Mutations in a minibinder against an RNA 2',3'-cyclic phosphodiesterase

The target is the RNA 2',3'-cyclic phosphodiesterase of a Clostridiaceae bacterium, or possibly one domain of it.

Target sequence: MRLFTAILFNDEVKDKLEKIKNTVRAYAIKGNFTLKNNLHLTLVFLGEVEQCDVDSIVKALDKVEYNKFDMTLNRLGKFSRRDGDILWLGMDKENSDLARLRKLVYRELGKLGFHQDKFTPHITLGRRVVLKEDLDSIQTNEISTRVDRISLMLSERVDNVLTYTEIYSKNLH

Starting binder sequence: MTKEEALEEFAYYARRYAEVKDSNPEEARRLLVILSRLFMEYRRLEGDPYVDWEDLDELLEEVLR

Folding the sequences together gives this model.
Amino acid sequence: MRLFTAILFNDEVKDKLEKIKNTVRAYAIKGNFTLKNNLHLTLVFLGEVEQCDVDSIVKALDKVEYNKFDMTLNRLGKFSRRDGDILWLGMDKENSDLARLRKLVYRELGKLGFHQDKFTPHITLGRRVVLKEDLDSIQTNEISTRVDRISLMLSERVDNVLTYTEIYSKNLH
Amino acid sequence: MTKEEALEEFAYYARRYAEVKDSNPEEARRLLVILSRLFMEYRRLEGDPYVDWEDLDELLEEVLR
Repeated sequence: MRLFTAILFNDEVKDKLEKIKNTVRAYAIKGNFTLKNNLHLTLVFLGEVEQCDVDSIVKALDKVEYNKFDMTLNRLGKFSRRDGDILWLGMDKENSDLARLRKLVYRELGKLGFHQDKFTPHITLGRRVVLKEDLDSIQTNEISTRVDRISLMLSERVDNVLTYTEIYSKNLH
Repeated sequence: MTKEEALEEFAYYARRYAEVKDSNPEEARRLLVILSRLFMEYRRLEGDPYVDWEDLDELLEEVLR
């Protein structure tokens, strides 16, 4: 099973993310842009997990205890790739609640052997993107959102459409 | 292991996966576990802070072309 842990967004926040994605798309010569329902913030990438190990992951996530918090998304960024860039929305300053939450998730999953990955908080907007202008010239509105749960996500293709399914969630306090 | 060694190992197991993916589901599933671990190791050695499933699939396509 293709698994990762993530923060998901409600429909209002996804609508705001979609508008930012469309603003960036207007400056793109080419790119594959993330479907609205696939917009998320990854906490820990799990890789290929055997189905018999899923219950242990769920139990590890249940040990994570943290309060709800707000975060602000206000910075466009990119990761360079050979075939174009990965464009994302993130934050210009570290959110200490997000960093602490991710550390708790990483710690509990690390006990199961999941302990790779640096953490740069980001929401992927598009892949293989080539812009006709500098990323820094693109102005976007800030987005404020409440983080109230962590999710275990399954990545699969349903009728050749990339689909992320929440198979478990842990509520924050 | 070096990042070049991790990529070479990934390419080797990718070719084995391509050979069996339609004919031996159990071996294919085992190879996918190996591939995902090698992918994460490769990205870690490269210093890349970002890994996801689409990035793995793109690397897989690249090494199999």

Every structure and binding outcome described here comes from computation rather than measurement.

The first mutant combines V33A, D55Y and D57Y, and is predicted to bind far more loosely than the starting design. In the starting binder, V33 rests against target E48, D55 forms salt bridges with target R81 and R127, and D57 pairs with target R2. Tyrosine cannot replace those charges, a plausible cost, but the mutant has no reliable pose to examine.

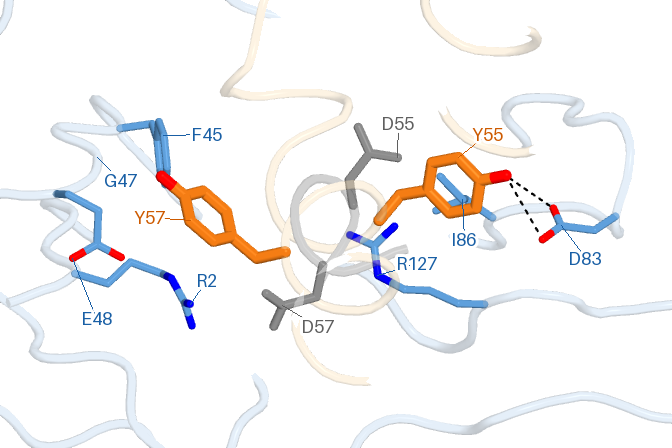
D55Y and D57Y near target R2 and R127, with old side chains in gray, new ones in orange and target residues in blue. Dashes in these pictures mark polar contacts in a single prediction; a bond that most other predictions lack is treated as absent in the text.

With R44T, P49M and E61D present, the binder's hold on the target is predicted to loosen. Methionine keeps the loop proline's contact with target F79 and also reaches K118 and T120, while positions 44 and 61 contribute little before or after. However, neighboring binder Y50 loses its packing on target I86 and its hydrogen bond to R127, so removing the rigid proline may unsettle the loop.

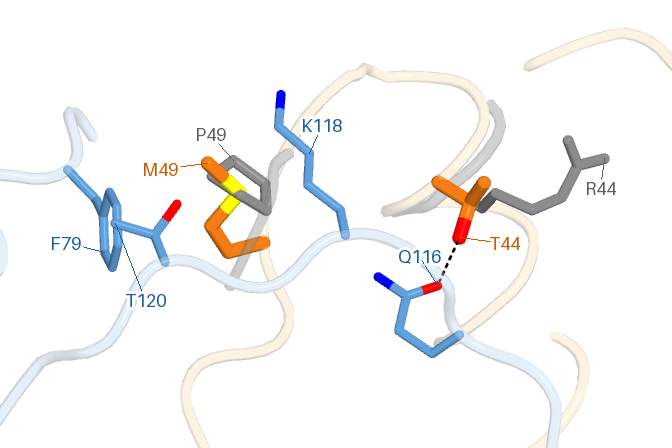
P49M and R44T with target F79, Q116, K118 and T120.

Under S36D, R43L and E58S, the interface is expected to become much weaker. Binder S36, in the second helix, lies against target G47 and E48 and hydrogen-bonds to the E48 backbone, so aspartate would put like charges together. E58S removes salt bridges to target R127 and R128, whereas R43L removes a charge close to target R81. No dependable pose emerges to separate these effects.

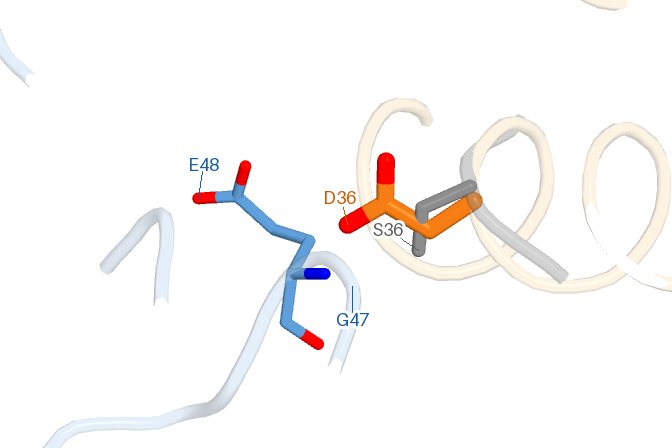
S36D, laid onto the earlier design's pose, beside target G47 and E48.

The mutant F39T, D52E and E62Q gives a predicted loss of affinity. Threonine gives up the phenylalanine's packing on target F45, and glutamine loses the salt bridge to target R82. Binder E52 keeps the bridge to target R127 and adds a hydrogen bond to T124, which apparently does not compensate.

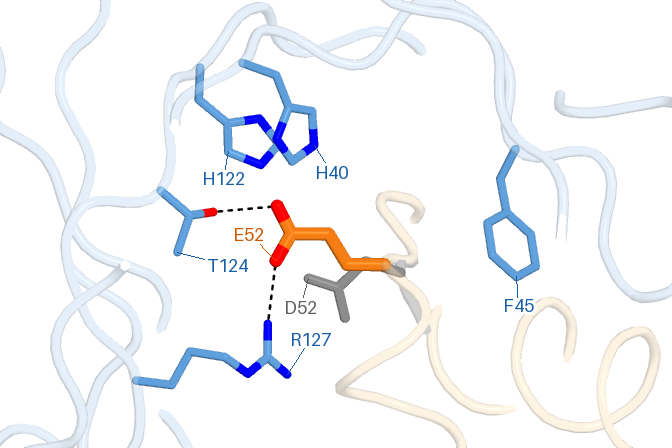
D52E with target H122, T124 and R127.

With M40R alone, the binder is expected to attach more loosely than the working design, still the starting sequence. Methionine in the second helix packs against target F45, whereas arginine hydrogen-bonds to the backbone of target L46 instead. Nonpolar cover for the aromatic ring seems worth more than that bond.

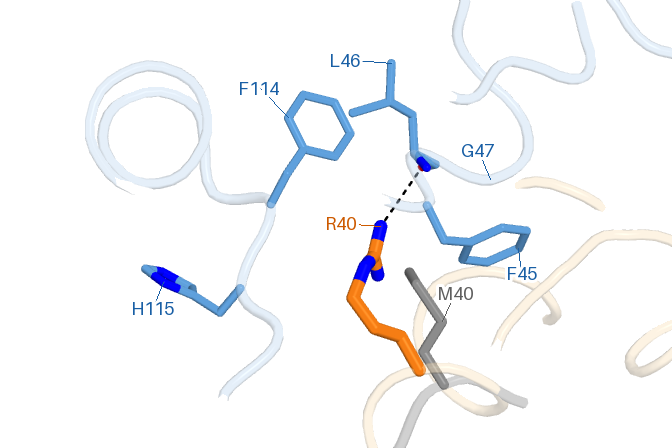
M40R beside target F45, L46 and G47.

When E41A and D55N are present, the binder's hold is predicted to slacken. Position 41 makes no lasting contact in either form. In the third helix, neutral N55 only grazes target R127, where aspartate bridges both R81 and R127. The missing charge is the likelier cause, even though binder E54 picks up a bridge to R127.

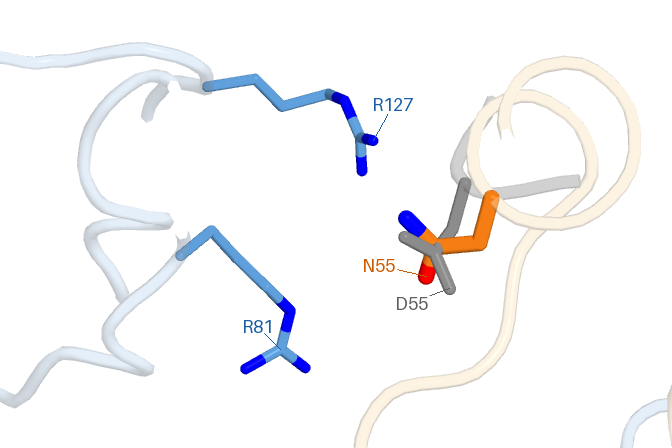
D55N with target R81 and R127.

Under D48T and D52Y, the modelled interface becomes neither stronger nor weaker. These loop mutations give up salt bridges to target R81 and R127, respectively. Binder Y52 instead packs on target I86, T124 and R127 and hydrogen-bonds to T124, which may offset the losses. The working design stays unchanged.

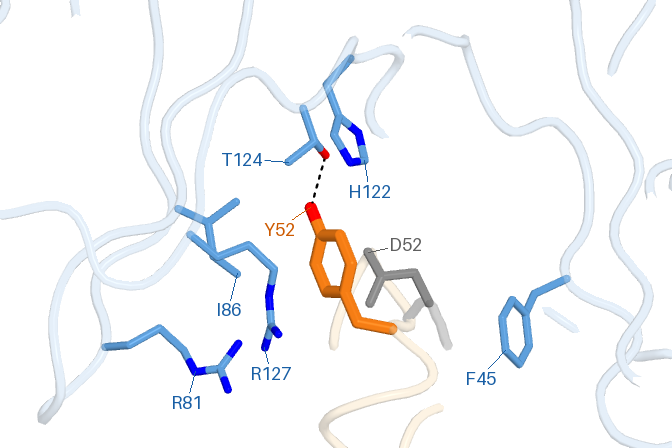
D52Y among target I86, H122, T124 and R127.

S36K brings a large predicted loss of affinity. Lysine still touches target G47, but hydrogen-bonds to the backbone of L46 in place of E48. Binder L32 and V33 lose contact with target E48, and binder F39 with target F45. A long side chain probably pries the second helix from a surface that serine fits closely.

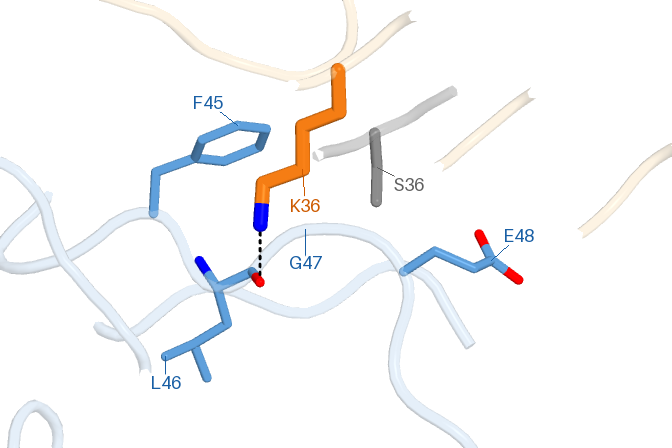
S36K with target F45, L46, G47 and E48.

The Y50H mutant is predicted to bind more tightly than the working design, and replaces it. Both rings pack from the binder's loop onto target F79, I86 and H122 and hydrogen-bond to R127, but histidine bonds to H122 where tyrosine bonds to T124. The smaller ring may suit this polar site better, although the contacts differ too little to settle the reason.

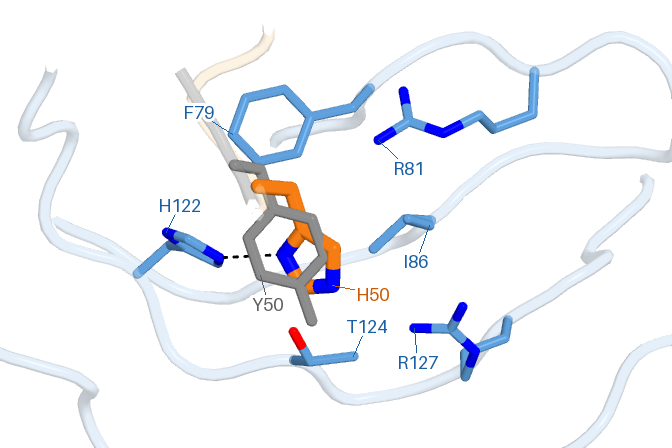
Y50H among target F79, I86, H122, T124 and R127.

Provided R29E, D48A and V51P are present, the binder's hold is predicted to tighten, and all three are carried forward. R29E gives up a salt bridge to target E50 and D48A one to target R81, while P51 keeps valine's packing on target F45. Binder H50 moves off target F79 to pack on T42 and hydrogen-bond to its backbone, and also gains a backbone hydrogen bond with target K118. Proline may stabilize this loop arrangement, but no mutation is tested alone.

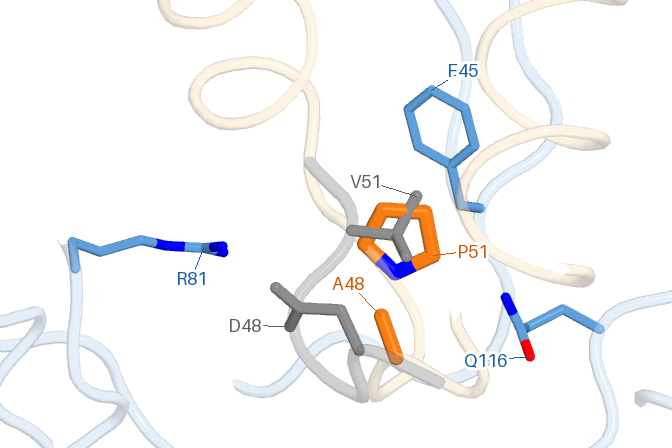
V51P and D48A with target F45, R81 and Q116.

Under R15K, S36T and H50Y, the interface is expected to weaken greatly. Position 15, in the first helix, stays out of contact. Threonine touches target G47 but loses serine's packing and hydrogen bond at E48, suggesting that even an added methyl group fits poorly. Tyrosine packs on target F79 and T120 without histidine's hydrogen bonds to the target backbone.

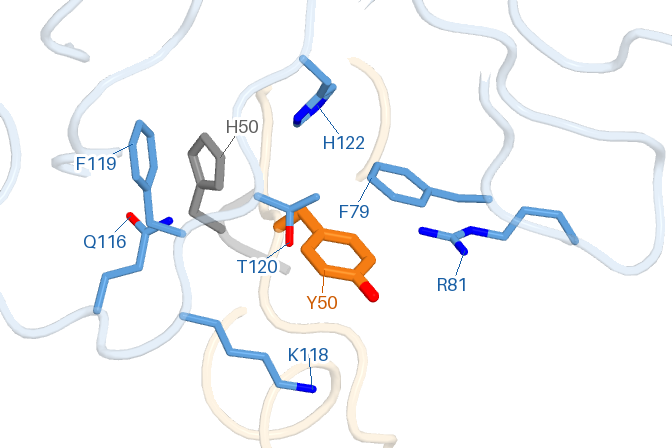
H50Y with target F79, K118, F119 and T120.

L32Q with P49E produces a large predicted drop in affinity. Glutamine abandons leucine's packing on target E48, and glutamate trades proline's contact with target F79 for a salt bridge to K118. Binder S36 also loses its hydrogen bond to the E48 backbone. The new polar contacts seem a poor exchange for the original fit.

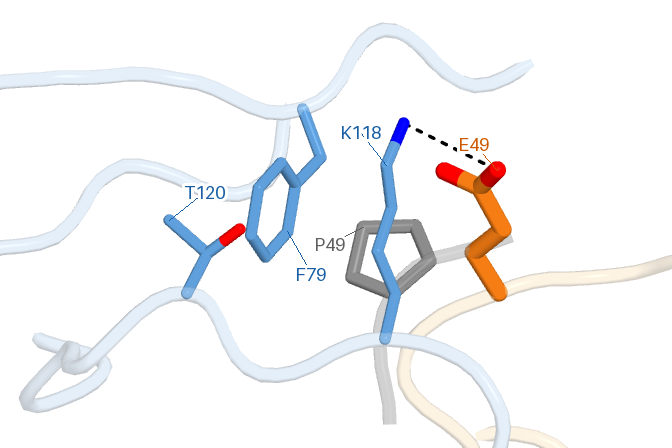
P49E with target F79, K118 and T120.

With H50Y alone, the computed binding is looser than that of the working design. Histidine packs against target T42, Q116, F119 and T120 and hydrogen-bonds to the T42 and T120 backbone, whereas tyrosine merely brushes Q116, K118 and T120. Histidine is thus favored in both the original and the altered loop, plausibly for its compact, polar ring.

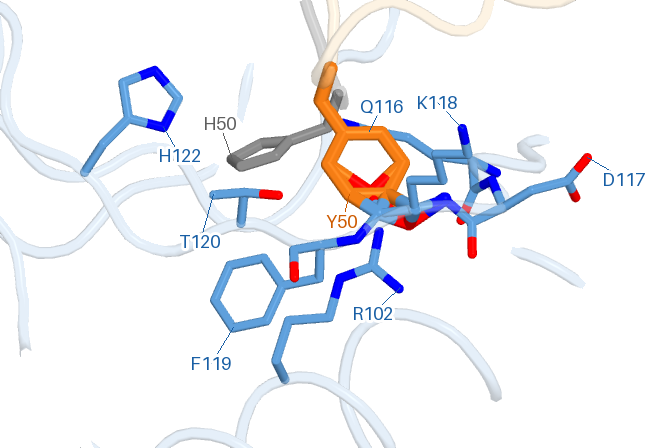
H50Y with target Q116, K118, F119 and T120.

Given L32Q and V33A, the binder's hold is predicted to loosen sharply. Both original side chains pack on target E48, and both replacements scarcely reach it. A glutamate has a nonpolar stem, and this part of the second helix appears to need hydrophobic bulk against it.

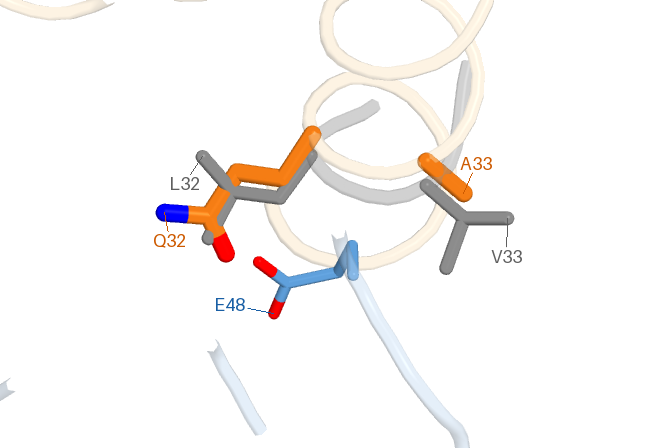
V33A and L32Q beside target E48.

Under F39W and R44D, the modelled interface becomes far weaker, with no trustworthy pose. Binder F39 packs on target F45, where tryptophan may be too large. Binder R44 has no persistent target contact, so the contacts cannot explain any cost of reversing its charge.

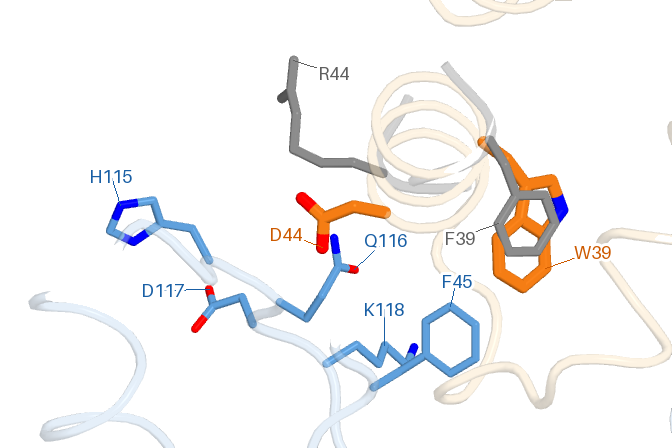
R44D and F39W near target F45, Q116, D117 and K118.

W53F results in a predicted affinity loss. Tryptophan in the third helix packs against target R2, F4, F45, G47, E48 and S155 and hydrogen-bonds to the L3 backbone. Phenylalanine occupies the same site but loses F4, E48 and the hydrogen bond. Both the size of the indole and its NH donor probably matter.

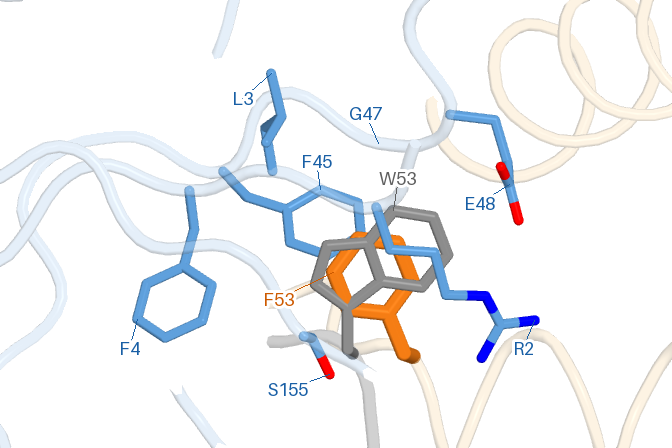
W53F among target R2, L3, F4, F45, G47, E48 and S155.

The mutant R44S, P51E and D52E is expected to bind much more loosely than the working design. Its pose is uncertain, so any explanation is tentative. Position 44 has no regular contact to lose, and glutamate at 52 preserves the charge facing target R127. P51E, however, replaces a rigid nonpolar residue on target F45 with a flexible acid.

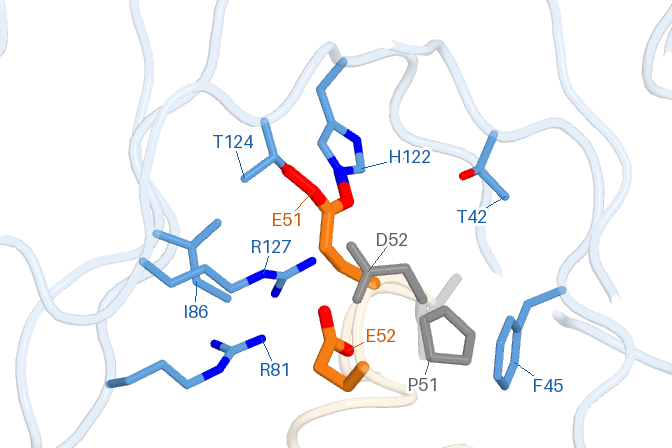
P51E and D52E with target F45, T124 and R127.

With V33I and L59F present, the binder's hold is predicted to tighten, and this becomes the working design. Isoleucine keeps valine's packing on target E48 and extends to target E50. Position 59 makes no stable target contact in either form. The added packing is the visible explanation, though F59 could contribute through the binder's own fold.

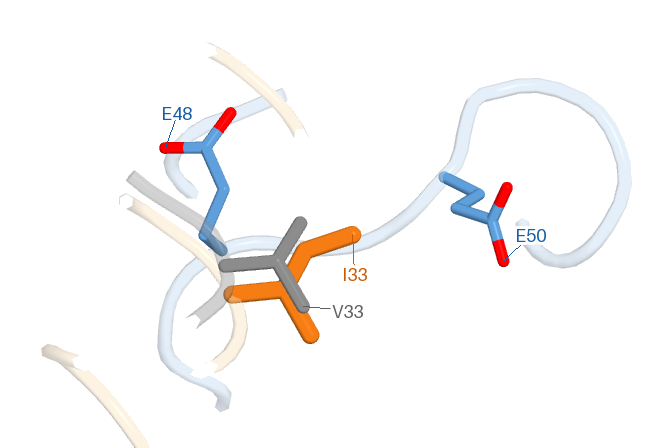
V33I beside target E48 and E50.

Under E29L, the interface is expected to be about as strong as before. Leucine replaces a negative charge near target E48 with packing against it, and the contacts do not explain why this brings no benefit. The mutation is not kept.

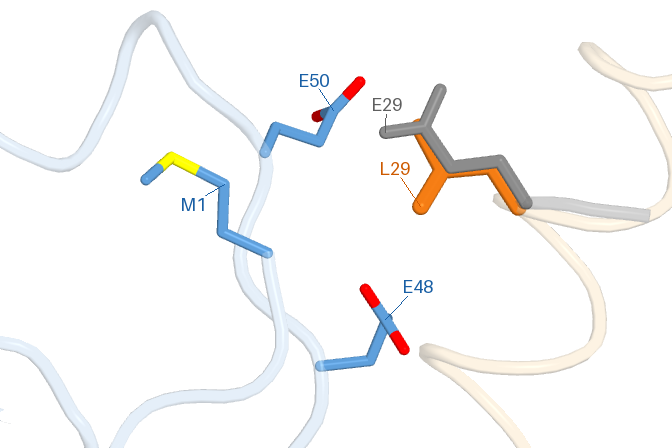
E29L with target M1, E48 and E50.

The best design overall carries R29E, V33I, D48A, Y50H, V51P and L59F. It has a confidently modelled interface and is predicted to bind far better than the start.

Final binder sequence: MTKEEALEEFAYYARRYAEVKDSNPEEAERLLIILSRLFMEYRRLEGAPHPDWEDLDEFLEEVLR

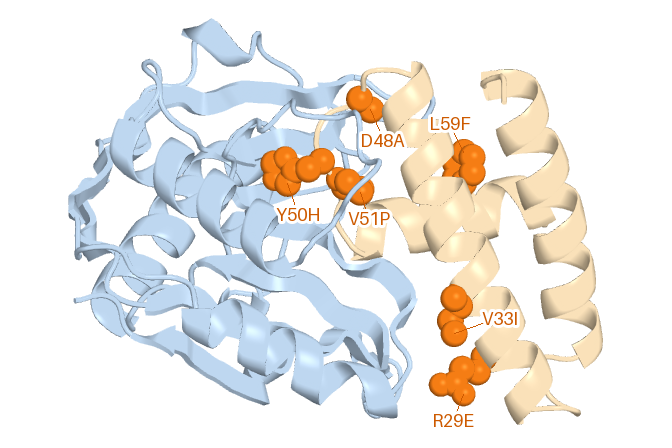
The final complex, with the target in pale blue, the binder in pale orange and side chains that differ from the start as orange spheres.

For this target, the predictions favor a tryptophan at binder position 53, packed among target R2, F4 and F45 and bonded to the L3 backbone. Along the second helix they favor hydrophobic residues at 32 and 33 against target E48, a small serine at 36 against G47 and E48, and methionine at 40 on F45. In the loop they prefer histidine at 50, which finally sits by target T42, F119 and T120, flanked by prolines, although the support for those comes only from combined mutants.

Acidic residues at binder 55, 57 and 58, facing target R127 and R2, also appear worth keeping, on similarly combined evidence. Salt bridges from 29 and 48 seem dispensable, and 52 tolerates tyrosine in one paired mutant. The predictions argue against enlarging S36, placing arginine at 40, returning tyrosine to 50, shrinking W53, or trading the nonpolar packing on target E48 and F45 for polar side chains.